# Minibinder edits against a bacterial peptide-methionine (R)-S-oxide reductase

Target sequence: MKRRTFLDRLVGLAVLPLTLTELPLASAAVDSNSIEFLQANWRNLLSVSATIATDTTPLELDLKKWRNRLSPEAFNVLFEEATERPFSSDLNEEKRSGIFVCRACHLPLFSSEMKYDSGTGWPSFFVNIPGHLKTKNDFKLIWPRTEYHCVKCGGHQGHVFKDGPKPTGDRWCNNGVALRFIPAD

Starting binder: MSREEREVRRMIRKTLRILRKHGLSREYREFKRFVRRNGENLTSESIYDYISRFLSKKLYKVLGVP

This is the structural model for those sequences.
């Protein structure tokens, strides 16, 4: 069919509409915090000096190594599934651009653009880096919760809920002591 | 009465008891409304989903867990 209706509208609006809207990519990048964009582009926030795990190949479990490398609080959360007290982590107030990695294996788990203030006293994220976290059912309470952990070292990170902000509706509720923040350059 | 129906009733009673015990009156009324709206269509899974969507922040705060 003919494109006359489309061309007629463009001719009628040819005063100067294209000068301000000719950069839809820039407008989309500014206005869009789409989940796909955040998940595809987290490396843009990675410092050039960062030392991170670069693959998800599972590590052999070595509790002596982790106990030696980690503080007692971090070890207890990551490998004995303890929970830090609410409001105890400085990461609750962390606002800089950068990447949150597993404190044990340094696998990137979230970017700063995925973080939000949930008011719960634990660092919270509305989305995660795909493929780097694994979930399981947790039956410690009378209601099951969904636990998540790092796929590489198996270290416990926290629980995910469905009371988070749009667009995901998810709240990845993380123990701050199980994370290390690497600021962007 | 099926095993599923007994489990659902137990979950509802325990949830209401905890909400009342901790003074979560708004959440108590909203959960009762949810139960009434769904009637016999309730499952353990639908109750767990509701809790995760609408109750978890306040409920787990009073229980001292994330």

All structures and effects on binding described here were computed, not measured in an experiment.

## Helix 1 and the C-terminal tail

Trial 1 combined E7Y in helix 1 with P66H at the tip of the binder's tail. E7 had no lasting target contact, while P66 lay against the target's T83 and W122 and hydrogen-bonded through its backbone to R145. The pair ranked better and was carried forward. Y7 rested on the target's I142 and hydrogen-bonded to its backbone. H66 kept the proline's contacts, reached the target's G158 and N174, and added hydrogen bonds to H159, N175 and the C173 backbone. Both rings can combine packing with hydrogen bonding, which probably helped, though their contributions were not separated.

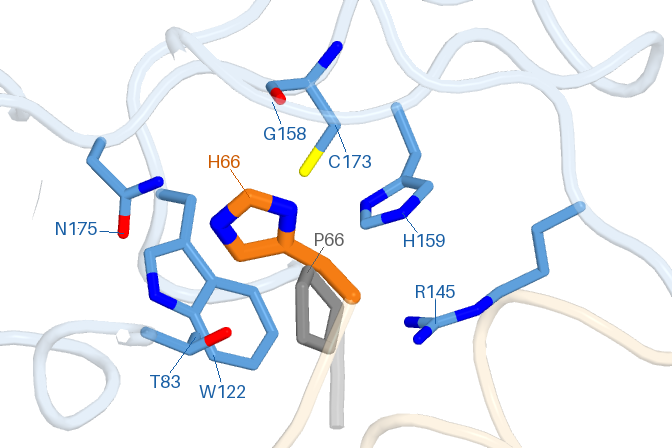
P66H near the target's T83, W122, R145, H159, C173 and N175, with the old side chain gray, the new one orange and target residues blue. Throughout, dashed lines are the polar contacts of just the one model drawn; the text counts only contacts that most of the models share.

Trial 2 made T15E, replacing a helix 1 threonine that hydrogen-bonded to the target's W143. It ranked worse than the best design so far and was dropped. E15 kept that bond, but the binder's K14 and I18 left W143, and Y7 lost its hydrogen bond. Despite new contacts from helix 3, the longer, charged side chain seems to have unsettled helix 1.

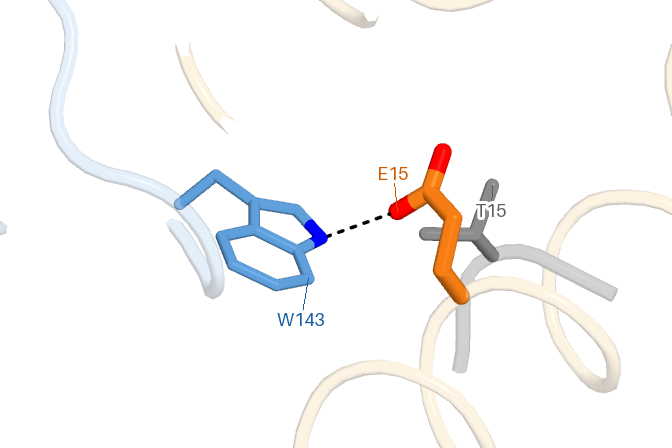
T15E beside the target's W143.

## Around the target's K162 and D163

Trial 3 tested D49Y in helix 3, where the aspartate formed a salt bridge with the target's K162. The variant underperformed in silico and was not kept. Y49 still touched K162, but the binder's S52 lost its backbone-to-backbone hydrogen bonds to K162 and D163. A neutral ring was probably a poor substitute for a charge partner.

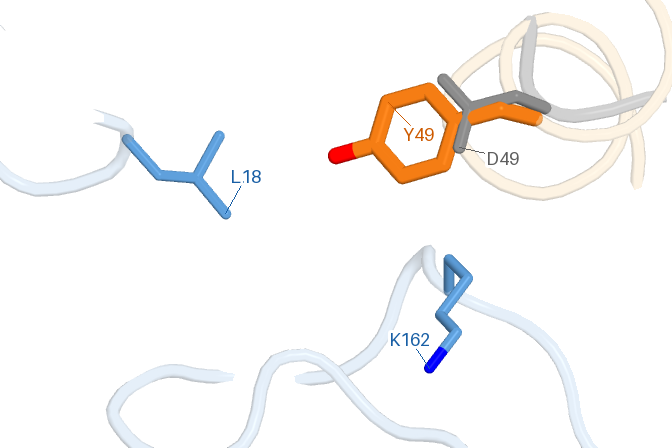
D49Y with the target's K162 and L18.

Trial 4 paired M11V in helix 1 with R53W in helix 3. M11 touched the target's W143, and R53 lay against its K162 despite their like charges. The result ranked worse and was set aside. V11 contacted the target's I142 instead, W53 only grazed K162 and D163, and the binder's S52 again lost backbone bonds. Any relief of charge repulsion was apparently outweighed, and either edit could have been responsible.

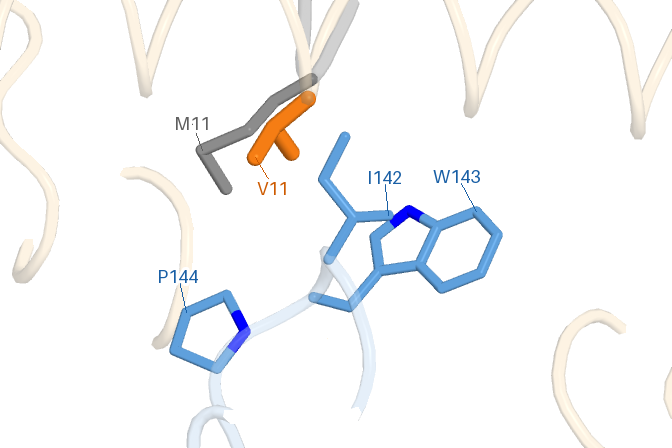
M11V next to the target's I142, W143 and P144.

In trial 5, K57W replaced a helix 3 lysine that touched the target's T120, D163 and R171 and hydrogen-bonded to D163 through its backbone. This design ranked far worse and was discarded. No reliable bound arrangement emerged, so the cause is uncertain, but a rigid indole may not fit where a slender, flexible lysine did.

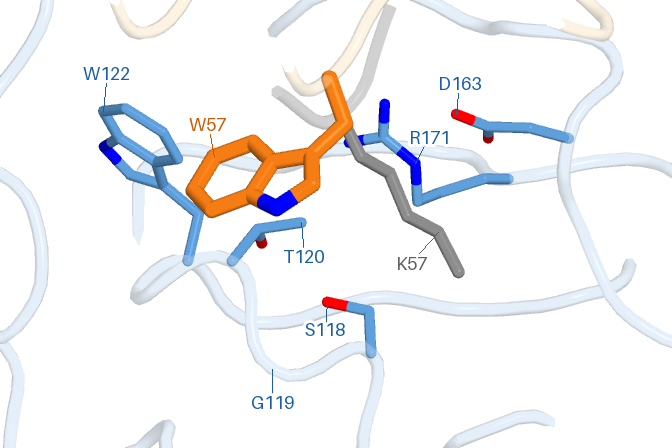
K57W among the target's S118, G119, T120, W122, D163 and R171.

Trial 6 joined K57W to K14R, changing a helix 1 lysine that lay across the target's I142 and W143. It too ranked far worse and was dropped. W57 sat against the target's G119 and T120, keeping the backbone bond to D163 but losing R171. R14 touched only I142, and the binder's T15 lost its bond to W143. Since K57W had fared so poorly alone, it probably sufficed to explain the decline.

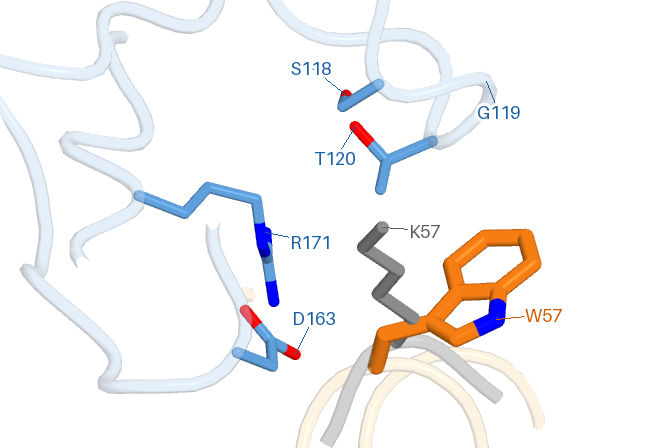
K57W with the target's S118, G119, T120, D163 and R171.

## Along helix 3

Trial 7 made Y48M. The tyrosine leaned on the target's P144 and R145 and hydrogen-bonded to T146. The edit outperformed in silico and joined Y7 and H66 in the best design so far. M48 kept P144 and reached the target's W143, giving up R145 and T146. A flexible, nonpolar chain against the indole was apparently worth more than the tyrosine's hydrogen bond, even though the binder's I18 left W143 and S52 lost a backbone bond.

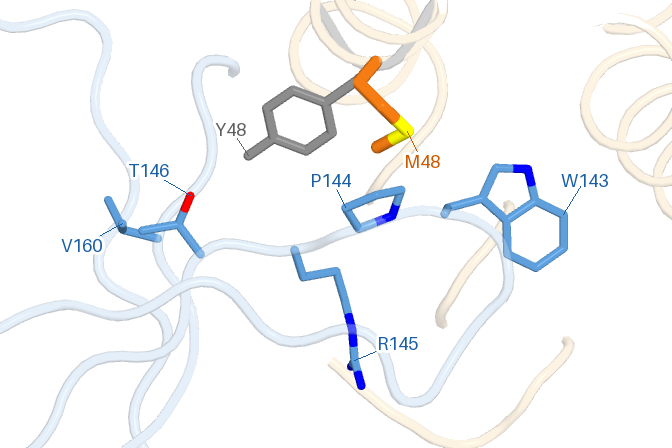
Y48M beside the target's W143, P144, R145 and T146.

Trial 8 combined S56P with H66M. The binder's S56 touched the target's F161 and hydrogen-bonded to D163, while H66 held its network around W122, H159 and N175. The pair ranked far worse and was rejected. The complex could not be modelled with confidence. Proline tends to break a helix, and methionine cannot reproduce histidine's side-chain hydrogen bonds, so both edits were plausible causes.

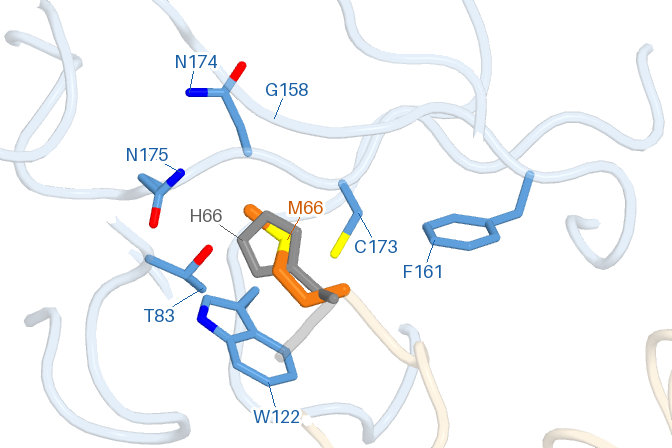
H66M near the target's T83, W122, G158, C173, N174 and N175.

Trial 9 made R53K and L63F in helix 3, where R53 adjoined the target's K162 and L63 touched its W143. The design ranked worse and was not retained. Both new residues kept those partners, but the binder's M48 lost W143, while I18 regained it and S56 and K57 added hydrogen bonds. These mixed changes did not clearly explain the result.

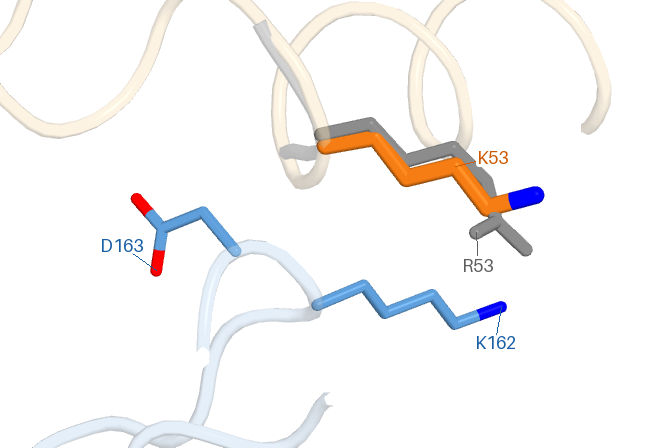
R53K beside the target's K162 and D163.

In trial 10, I51F enlarged a helix 3 residue in contact with the target's W143. The variant underperformed by a wide margin in silico and was dropped. F51 still met W143, but the binder's K14 and M48 no longer did, and Y7 stopped packing against the target's I142. Although I18 returned to W143, the larger ring probably crowded other neighbours out.

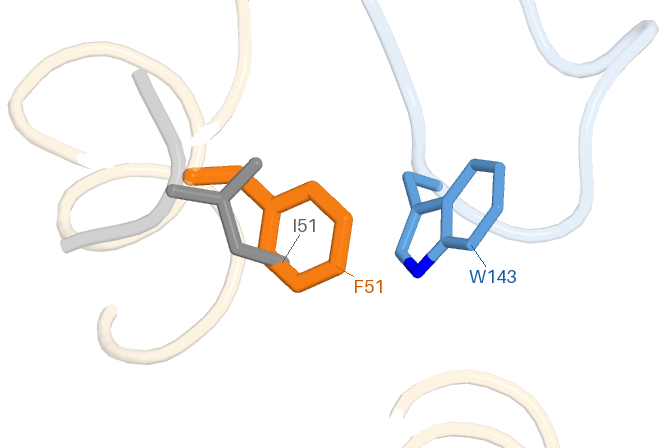
I51F against the target's W143.

## Position 65 and the helix faces

Trial 11 paired K14E with V65I. The binder's K14 contacted the target's I142 and W143, while V65, in the tail, only brushed T83, W122, L141 and R145. The pair ranked worse and was set aside. I65 settled against the target's L141, and the binder's R10 and I18 gained contacts, but E14 touched only I142. Losing the lysine's contact with W143 may have mattered, though neither edit was tested alone.

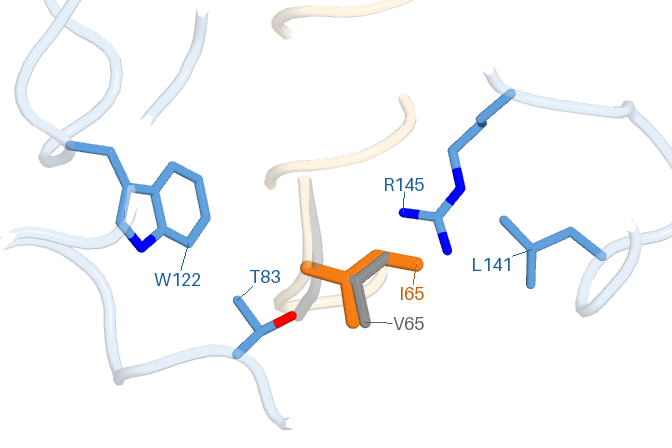
V65I among the target's T83, W122, L141 and R145.

Trial 12 combined S52K with V65N. In helix 3, S52 sat against the target's K162 and hydrogen-bonded to its backbone, whereas V65 made only glancing contacts. This design ranked far worse and was discarded. Its placement on the target was unreliable. A lysine at 52 would put bulk and positive charge beside K162, a likely problem, although the polar N65 could also have contributed.

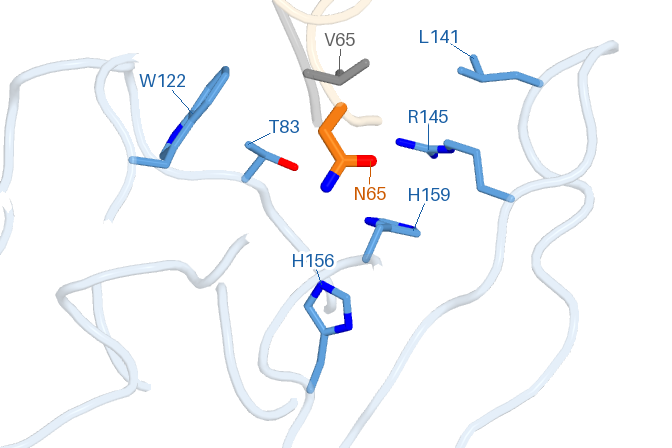
V65N laid onto the earlier design's pose, near the target's T83, W122, L141 and R145.

Trial 13 made Y7E and V65I, removing the binder's tyrosine from the target's I142 and enlarging the loosely placed valine. It ranked far worse and was not kept. E7 found no steady partner, the binder's K14 lost W143, and I65 again touched the target's L141. V65I had accompanied a smaller decline in trial 11, which suggested that losing Y7 was the main cost.

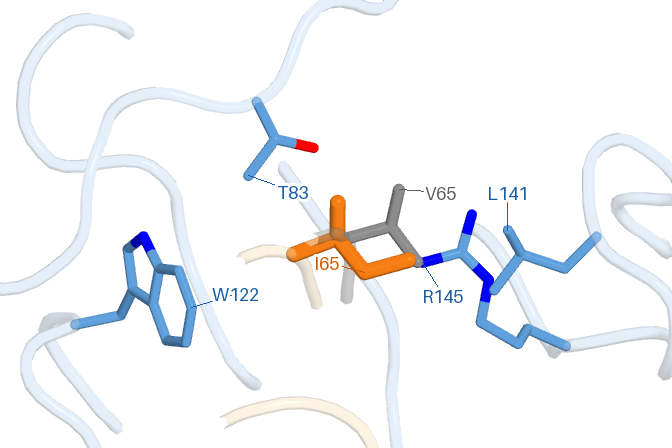
V65I with the old binder laid onto the new pose, beside the target's T83, W122, L141 and R145.

Trial 14 paired K14L with S52K, changing the binder's contacts with the target's I142 and W143 and with its K162, respectively. The variant ranked far worse and was dropped. Again there was no trustworthy model of the complex. S52K was the edit shared with trial 12, making it the stronger suspect, though it was never isolated.

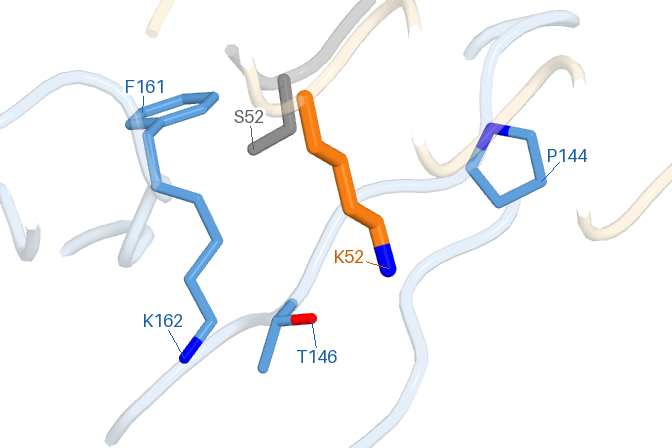
S52K near the target's P144, T146, F161 and K162.

## Helix 3 beside the target's W143

Trial 15 combined Y60F with K61S. The binder's Y60 nestled among the target's L141, W143, R145 and F161, while K61 had no persistent contact. The pair outperformed in silico and became the best design so far. F60 kept the same neighbours, S61 lightly touched the target's T120, and the binder's S52 regained a backbone bond to K162. Removing a hydroxyl from largely nonpolar surroundings may have helped, as may trimming an unpaired lysine, but the credit could not be divided.

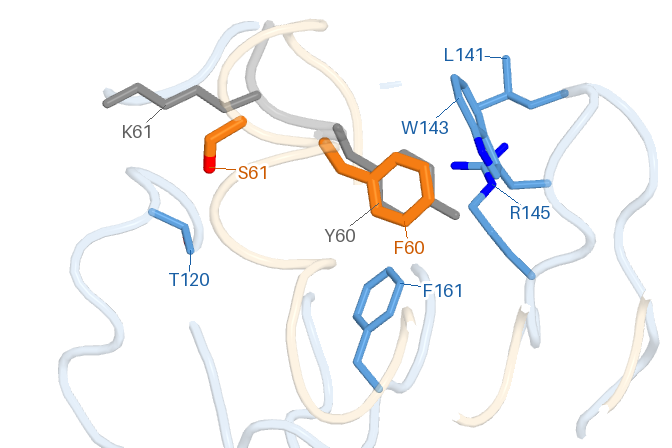
Y60F and K61S with the target's T120, L141, W143, R145 and F161.

Trial 16 tested M48F, replacing the methionine that touched the target's W143 and P144. It ranked worse, so M48 stayed. F48 lay against the target's P144 and R145 and missed W143, much as tyrosine had. Both rings thus ranked below methionine, probably because its flexible chain reached the indole more readily.

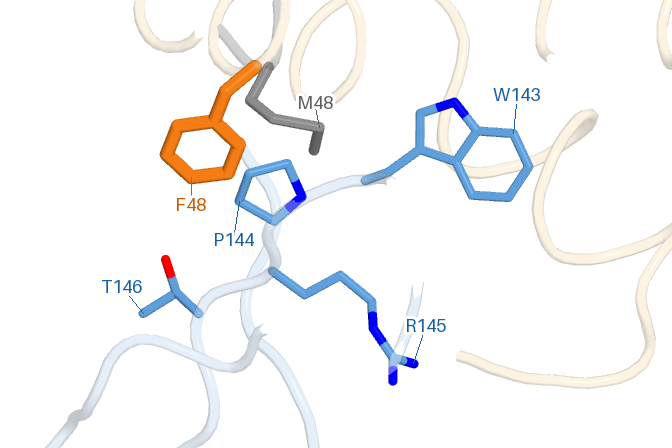
M48F beside the target's W143, P144, R145 and T146.

## What this target wants from a binder

The best design overall came from trial 15 and carried E7Y, Y48M, Y60F, K61S and P66H. It ranked far better than the start, with a confidently predicted interface.

Final binder: MSREERYVRRMIRKTLRILRKHGLSREYREFKRFVRRNGENLTSESIMDYISRFLSKKLFSVLGVH

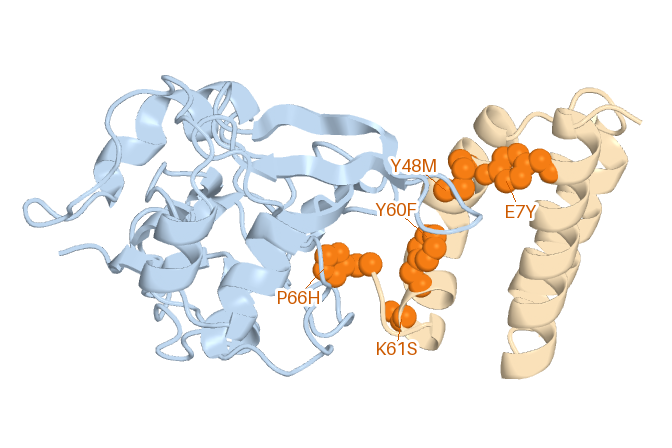
The final complex, with the target pale blue, the binder pale orange and side chains that differ from the start as orange spheres.

The predictions favored surrounding the target's W143 with mostly nonpolar side chains from the binder's helices 1 and 3: M11, I18, a flexible M48, L59, F60 and L63, along with the long chain of K14 and a hydrogen bond from T15. At the flanks, they favored residues that both pack and hydrogen-bond, with Y7 on the target's I142 and H66 near its W122 and N175. Along the target's K162 and D163, the preferred binder had an acidic D49, small polar S52 and S56, and a slender K57.

The clearest things to avoid, by these predictions, were aromatic rings at binder positions 48, 49, 51 and 57 and glutamate at 15. Lysine at 52, proline at 56 and the loss of Y7 or H66 also looked unfavorable, although that evidence came from paired edits.